Swaps in a minibinder against a Rhodospirillales nucleotidyl transferase domain

The target was a polymerase nucleotidyl transferase domain-containing protein from Rhodospirillales.

Target sequence: MAASVAPSPSVPPALLDSVVSFFHPRRVILFGSQAHGTAGPDSDIDLVVELDDDTPPEMLSAKAIQAAREGYHDPVDIIPYRASVLASRARAIGSFAHTVLRDGVTVYERA

Starting binder sequence: MDEYAELVREFLRRLLNGEDEARFRRIAEEVGIEDDELLREAIRRLLSMPLSAYGIIAFATGASSAGSPERLARRLIRFVIVAVEQEQ

Structure prediction before any mutation:
Amino acid sequence: MAASVAPSPSVPPALLDSVVSFFHPRRVILFGSQAHGTAGPDSDIDLVVELDDDTPPEMLSAKAIQAAREGYHDPVDIIPYRASVLASRARAIGSFAHTVLRDGVTVYERA
Amino acid sequence: MDEYAELVREFLRRLLNGEDEARFRRIAEEVGIEDDELLREAIRRLLSMPLSAYGIIAFATGASSAGSPERLARRLIRFVIVAVEQEQ
């Protein structure tokens, strides 16, 4: 069964919808304080956006990140990652990718 | 934003110089990196960039008004590390 865009208490639905619509990702993974369910209204939102490996390089740029979050006014950290790079880096204990896959919470997954 | 970017660069320089080991460890932990040399390399890259690059990344991540120089530094570090990993 295909996973739909599902809001969580930690991620505003409009933000998640915008990110999913812009990137068409494999997954969106929430990490950081929001992933532990302790965030308040002004807490940072930290999202890893897992992308198909053939995603064009411009979709990984700062400009793409800004476009994906257009209209969201609070701090957000959006980190686009090609799936193969995320998986490869996650094998290295001590890497950012390792921490994200260990501790993150999937908030969207493509069927 | 230029003044804030200058504060962030100074903060990064002090981290690289070993001027606050406890803060370096805290940033490594919050960024999610346990390999200290990866963190140092990210900081070196950031110190080699023009200050305008800091503003571009801050704007893209929505961090421009987000409190301390430490907070922006963490986001810059994450952005740079992931960008470098994908430049193959």

All structures and binding outcomes described here were computed, not measured.

In round 1, F11R+A42V+I57V+G62S likely lost heavily on binding against the starting sequence, and the variant could not be placed reliably on the target. Binder Phe11, Ala42 and Ile57, in helices 1, 3 and 4, had made no persistent target contact, while loop residue Gly62 had only grazed target Arg69, Pro75 and Val76. Damage to the binder's own fold is plausible, but no single swap can be blamed.

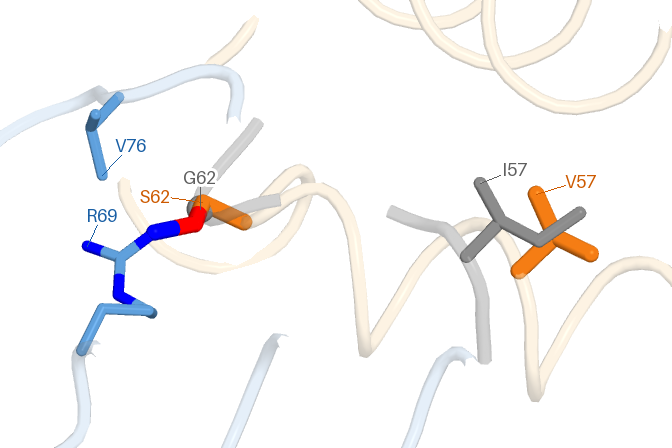
G62S and I57V with target Arg69 and Val76, showing old side chains in gray, new ones in orange and target residues in blue. In every panel, a dashed line is a polar contact in that particular model; only those that persist from model to model count as bonds in the text.

Round 2 evaluated Q86N, in helix 5, and gave a binder predicted to be tighter than the parent sequence. Binder Gln86 had rested against target Leu60, Tyr81 and Val85 and hydrogen-bonded to the backbone of Pro80 and Arg82. Asparagine kept those bonds and the Tyr81 contact. Being a methylene shorter, it may hold the same backbone at a smaller cost in flexibility. Q86N was carried forward.

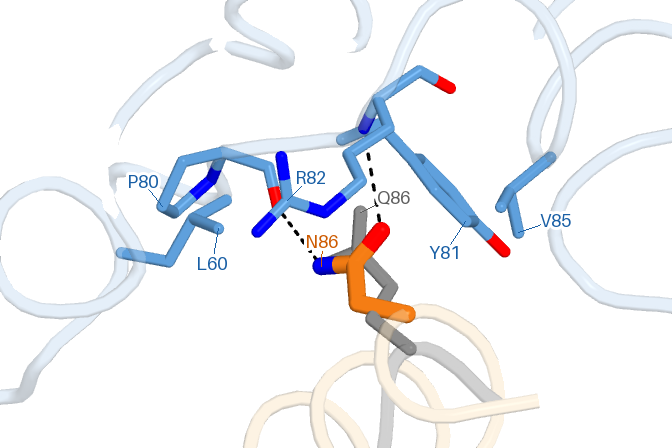
Q86N with target Leu60, Pro80, Tyr81, Arg82 and Val85.

The N86F swap in round 3 seemed to hurt predicted binding badly. No credible complex emerged. A phenyl ring cannot replace the amide's hydrogen bonds to the backbone of target Pro80 and Arg82, and it may also be too bulky for the space beside target Tyr81.

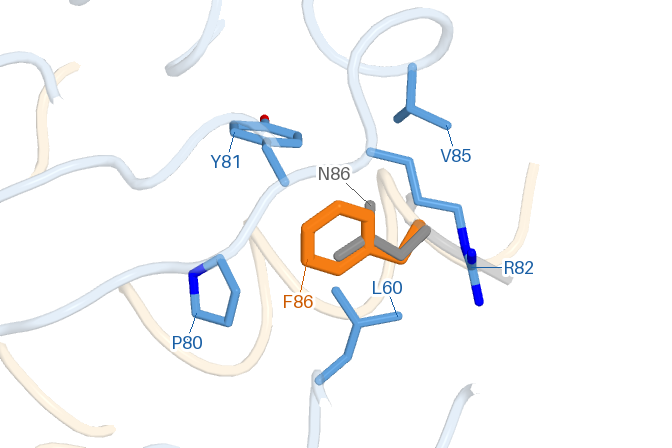
N86F laid onto the earlier pose, with target Pro80, Tyr81 and Arg82.

With V31W+R78T in round 4, the parent sequence was expected to remain much the better binder. Binder Arg78, in helix 5, had lain against target Phe31, Ile79 and Phe96 while forming salt bridges to Asp46 and Asp77. Threonine has neither that reach nor that charge, which may explain why the variant found no dependable placement. However, tryptophan in helix 2 could also have crowded target Phe96, which binder Val31 had only brushed.

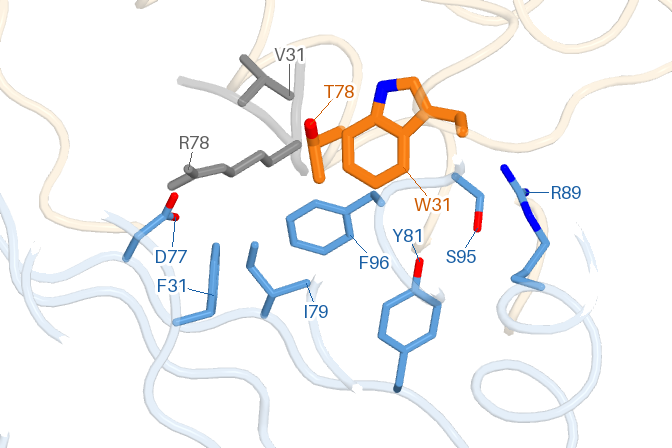
R78T and V31W with target Phe31, Asp77, Ile79 and Phe96.

Round 5 brought E85V, in helix 5, and a binder likely looser than the parent sequence. Binder Glu85 had hydrogen-bonded to target Tyr81 and formed a salt bridge with Arg89. Valine offered only packing, against target Val85 and Arg89. Contacts also shifted in the binder loop from Gly32 to Glu34, where Ile33 left target Phe96. Nonpolar contact was apparently a poor substitute for the carboxylate's polar interactions.

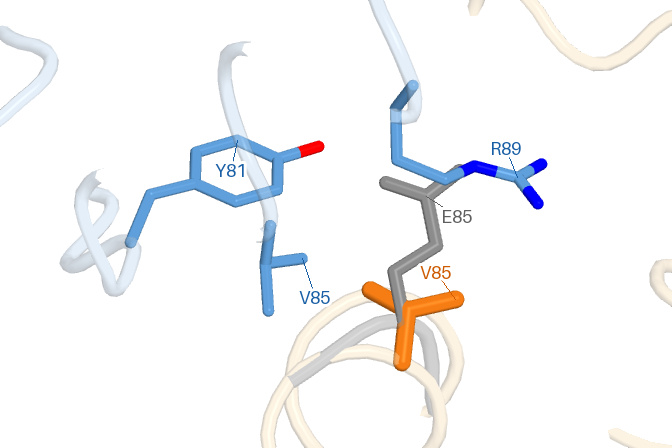
E85V with target Tyr81, Val85 and Arg89.

When F59R+V82A was introduced in round 6, predicted binding improved. In binder helix 4, Phe59 had leaned on target Gln66, whereas arginine only skimmed Gln66 and Arg69. In helix 5, Val82 had met target Ile79, Tyr81 and Phe96, and alanine retained just Tyr81. Binder Arg75 meanwhile traded a hydrogen bond to the backbone of target Val76 for a salt bridge with Asp77. Reduced packing does not readily explain a gain, though the helix may have settled differently. Both swaps were kept.

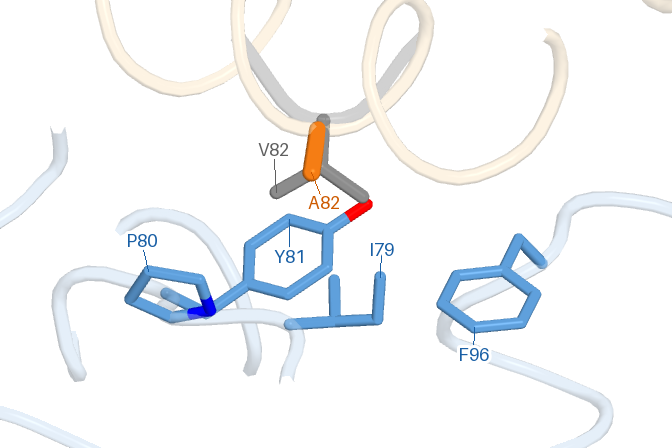
V82A with target Ile79, Pro80, Tyr81 and Phe96.

Against the parent sequence, G32A+E34L+A60S+R78Q in round 7 likely lost by a wide margin, leaving no well-defined complex. In the binder loop, Gly32 had hydrogen-bonded to target Thr99, and Glu34 had engaged target Gly94 and Arg102. Binder Ala60, in helix 4, had nestled against target Ala62 and Ile65. Losing the salt bridges from binder Arg78 to target Asp46 and Asp77 is a reasonable suspect, as in round 4, but again that swap was not isolated.

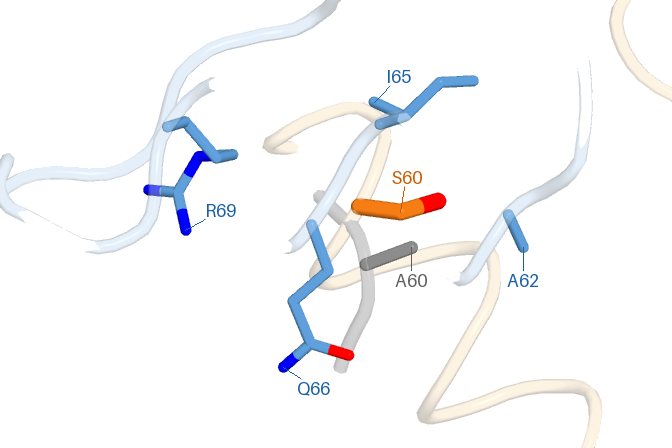
A60S with target Ala62, Ile65, Gln66 and Arg69.

Round 8 tested V31L+E34Y, and the modelled binder was far looser than the parent sequence. Binder Leu31, like valine, hardly reached target Phe96. Binder Tyr34 lay across target Ala92, Gly94 and Ser95, but lacked glutamate's salt bridge to Arg102 and its backbone hydrogen bond with Gly94. Binder Gly32 and Asp35 lost backbone hydrogen bonds too, and Ile33 lost its packing, suggesting that the whole loop had been unseated.

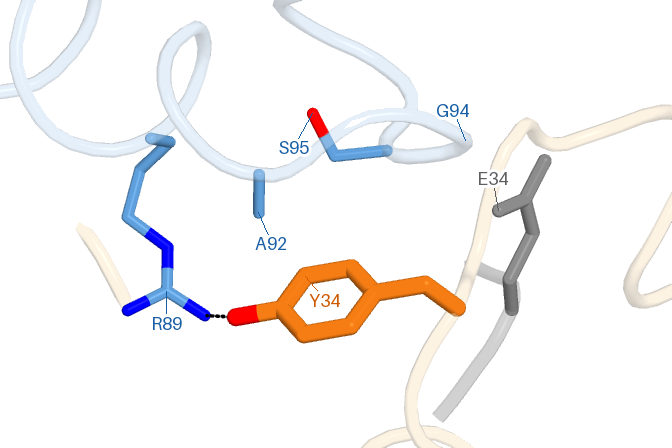
E34Y with target Ala92, Gly94 and Ser95, the old binder laid onto the new pose.

In round 9, the R75G swap appeared to do great harm to computed binding. Binder Arg75, in helix 5, had formed salt bridges with target Asp44 and Asp77, while glycine kept only a faint contact with Asp77. Binder Leu38 and Arg78 also came away from target Ser95 and Phe96, respectively. Removing the side chain probably left this patch uncovered, and glycine may have destabilized the helix as well.

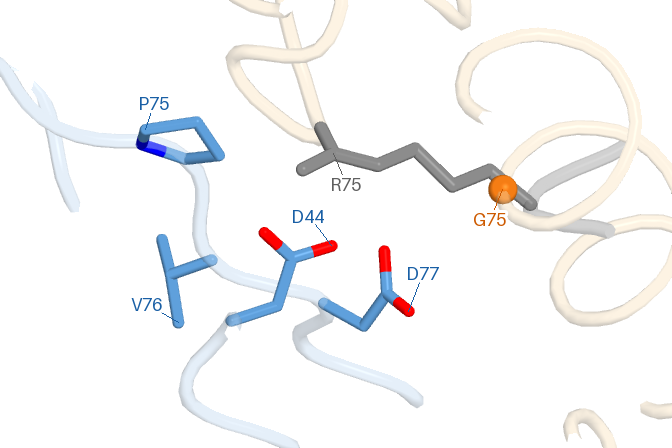
R75G with target Asp44, Pro75, Val76 and Asp77.

If R59F, the swap in round 10, went ahead, the parent sequence was predicted to stay the better binder. The restored phenylalanine again leaned on target Gln66, and binder Arg75 regained its bond to the backbone of target Val76, but binder Ala60 lost contact with target Ile65. This reversal showed that arginine was favored at position 59 with Ala82 present, perhaps because it let helix 4 sit more snugly.

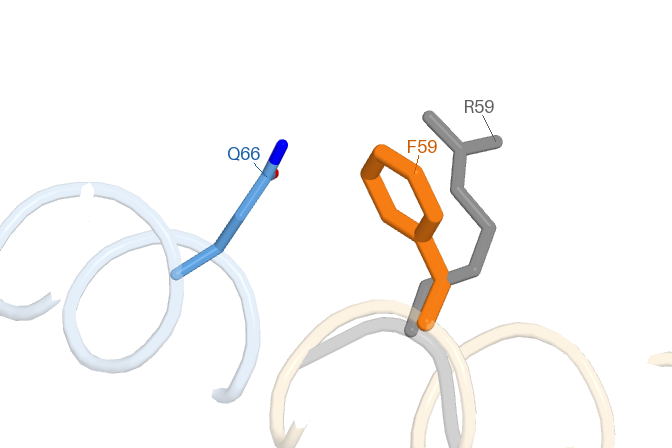
R59F with target Gln66.

For F79V in round 11, the outcome was a binder likely much looser than the parent sequence. Binder Phe79 had reached from helix 5 to Ala62 and Ile65 on a target helix. Valine made no lasting contact, and binder Arg78 also lost its hold on target Phe96. Although hydrophobic, valine was presumably too short to span the gap.

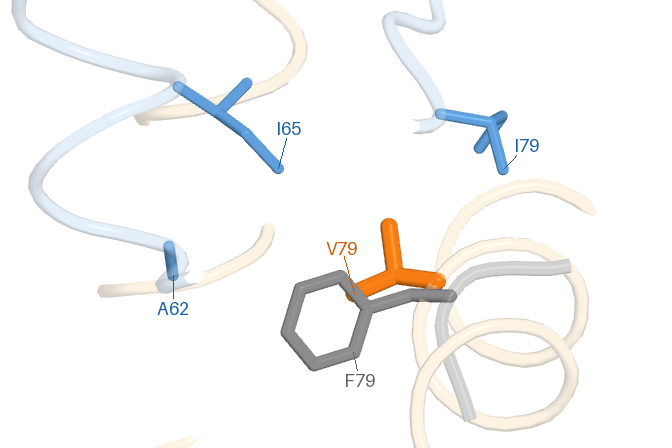
F79V with target Ala62, Ile65 and Ile79.

When I81T entered helix 5 in round 12, modelled binding improved. Both isoleucine and threonine made only glancing contact with target Tyr81 and Phe96, and binder Glu34 lost its packing against target Gly94. The contacts do not explain the gain. I81T joined the parent sequence.

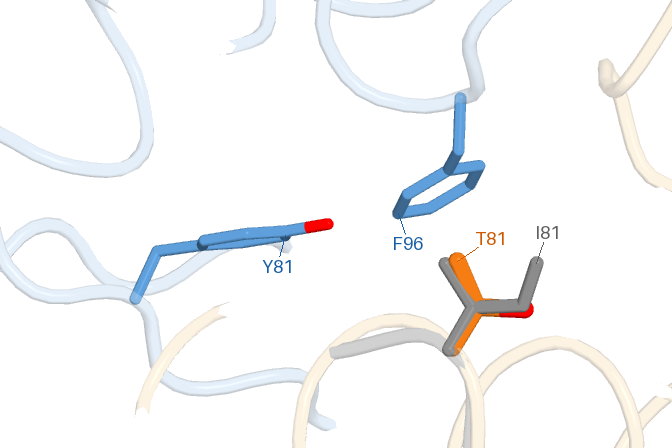
I81T with target Tyr81 and Phe96.

In round 13, R78K+N86Q likely lost to the parent sequence on binding. Binder Lys78 kept the salt bridges to target Asp46 and Asp77 and the contact with Phe96, but no longer met Phe31. Binder Gln86 kept the hydrogen bonds to the target backbone and added contact with target Val85. Since glutamine had already fared worse than asparagine in round 2, the cost of lysine itself remained uncertain.

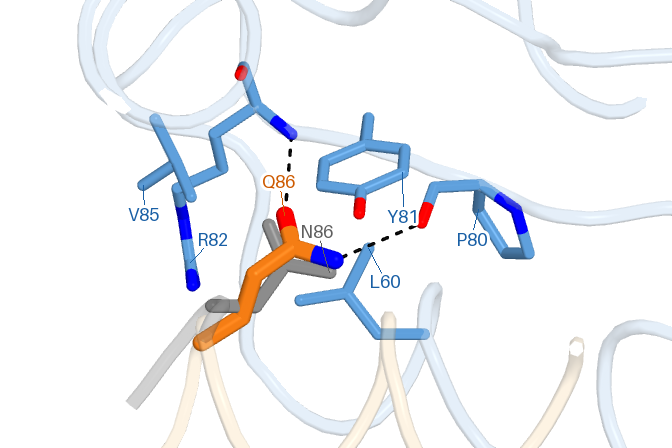
N86Q with target Leu60, Pro80, Tyr81, Arg82 and Val85.

Round 14 evaluated D35E+R59P+R75S+E85R, and the result was predicted to bind far more loosely than the parent sequence, with no trustworthy binding mode. Binder loop residue Asp35 had shared a backbone hydrogen bond with target Gly94. Pro59 could have distorted binder helix 4, Ser75 could not keep the salt bridges to target Asp44 and Asp77, and Arg85 would have faced the like charge of target Arg89. Any of these might have contributed.

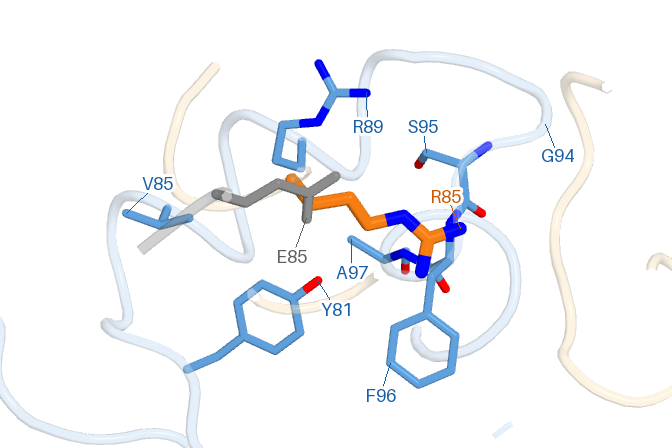
E85R laid onto the earlier pose, with target Tyr81, Val85 and Arg89.

The F79W+N86F pair in round 15 seemed to hurt predicted binding severely. Binder Trp79 only brushed target Ile65, giving up phenylalanine's fit against Ala62 and Ile65. Binder Phe86 made no stable contact in place of asparagine's hydrogen bonds, and binder Glu85 lost its salt bridge to target Arg89. N86F had been very damaging alone, so this round said little about tryptophan.

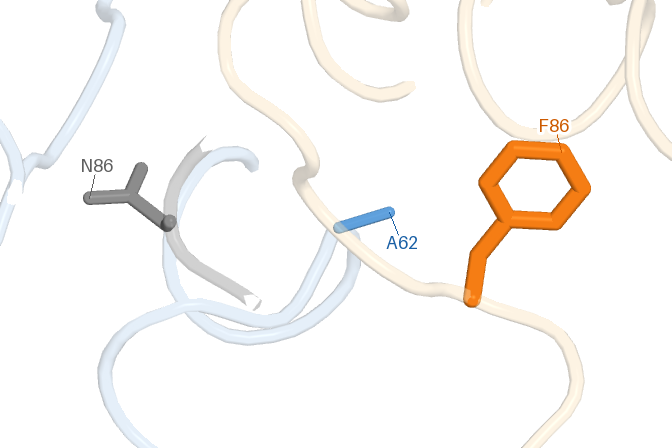
N86F with target Ala62, the old binder laid onto the new pose.

Had A60L+N86H gone ahead in round 16, the parent sequence would have been the better binder by far, as computed. The variant had no convincing placement. Binder Ala60 had fitted against target Ala62, Ile65 and Gln66, where leucine may not have had room. Histidine can hydrogen-bond, but its ring may not reproduce the geometry of binder Asn86 against the backbone of target Pro80 and Arg82. The two effects could not be separated.

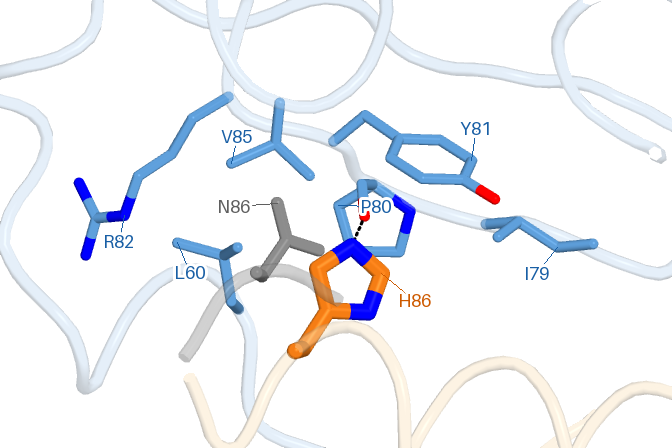
N86H with target Leu60, Pro80, Tyr81 and Arg82.

Round 17 brought R59Q+A63V+R75Y+N86D, and a binder likely far looser than the parent sequence. No reliable complex was available to inspect. Binder Arg59 and loop residue Ala63 had made only light contacts, the latter with target Pro75. Tyr75 removed the charge that had paired with target Asp44 and Asp77, and binder Asp86 lacked the amide's ability to donate a hydrogen bond to backbone. The blame could not be apportioned.

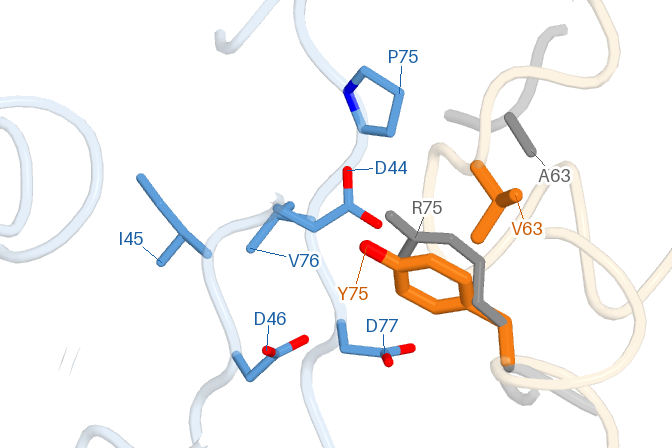
R75Y and A63V laid onto the earlier pose, with target Asp44, Pro75 and Asp77.

When I56E was introduced into helix 4 in round 18, predicted binding was essentially unchanged. Either side chain only grazed target Ala62, so the position was probably peripheral enough to tolerate a charge. The parent sequence kept Ile56.

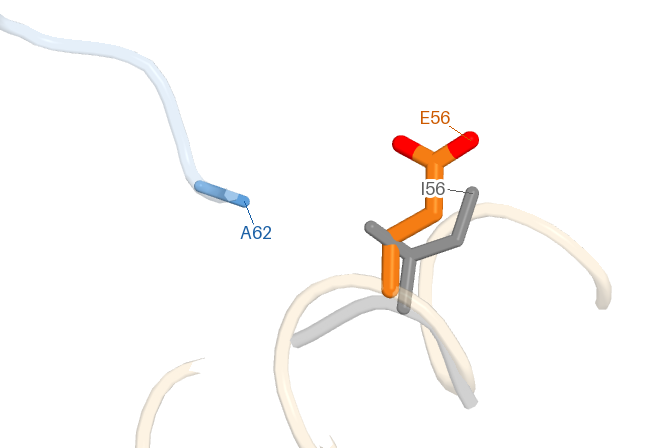
I56E with target Ala62.

Against the parent sequence, T61S+G67Y+R75F+F79Y in round 19 likely won on binding. In binder helix 4, Ser61 kept threonine's backbone pairing with target Val76, and the backbones of both Ser61 and Ala60 gained hydrogen bonds to target Arg69. Binder loop residue Tyr67 rested on target Pro75, where glycine had made no steady contact. Binder Tyr79 preserved the packing against target Ala62 and Ile65 and added a hydrogen bond to the Ala62 backbone.

Binder Phe75 gave up arginine's salt bridges and lay against target Asp77 and Ile79, while binder Arg71 picked up a salt bridge to Asp77. Set beside the glycine result, this suggests that position 75 can do without charge if it still covers the surface and a neighbor serves the aspartates. No swap could be credited individually, and all four were kept.

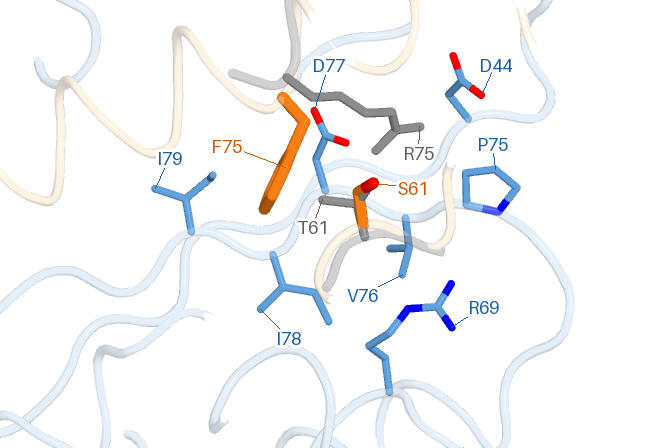
T61S and R75F with target Asp44, Arg69, Val76, Asp77 and Ile79.

The best design overall carried F59R+T61S+G67Y+R75F+F79Y+I81T+V82A+Q86N. It was predicted to bind far better than the starting sequence, through a confidently modelled interface.

Final binder sequence: MDEYAELVREFLRRLLNGEDEARFRRIAEEVGIEDDELLREAIRRLLSMPLSAYGIIARASGASSAYSPERLARFLIRYVTAAVENEQ

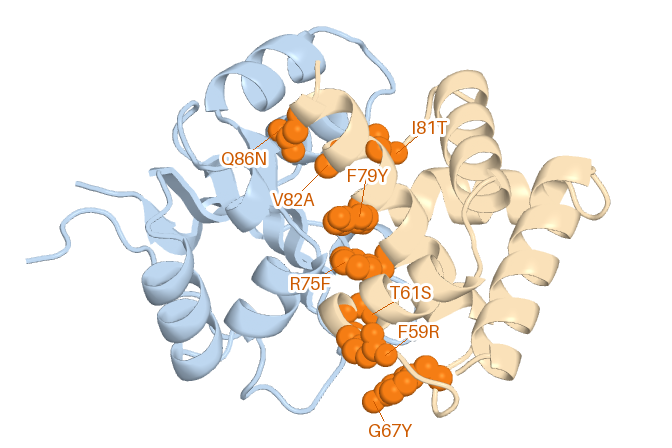
The whole final complex, with the target in pale blue, the binder in pale orange and side chains that differ from the start as orange spheres.

The predictions favor a binder anchored by helix 5. At position 78 they favor a long, positive side chain, arginine in every winning design, that can reach target Asp46 and Asp77 while lying against Phe31 and Phe96. Binder Arg71 and Arg74 complement the same acidic patch at target Asp44. Position 79 suits phenylalanine or tyrosine, long enough to meet target Ala62 and Ile65. Position 85 suits glutamate, facing target Tyr81 and Arg89, and position 86 a short amide that bonds to the backbone of target Pro80 and Arg82. Position 75 appears to need a substantial side chain, either arginine or, with its accompanying swaps, phenylalanine.

Around that helix, the predictions favor binder Arg59 over phenylalanine and an undisturbed loop from Gly32 to Asp35 along target Gly94 to Thr99. Threonine was preferred to isoleucine at binder position 81, for reasons unclear. The small Ala60, Ser61 and Ala82 and the aromatic Tyr67 belong to the best binder, though none was tested alone against its parent sequence. The predictions argue against glycine at 75, valine at 79 or 85, and a bulky ring at 86, and, less directly, against removing the charge at 78 or crowding position 60.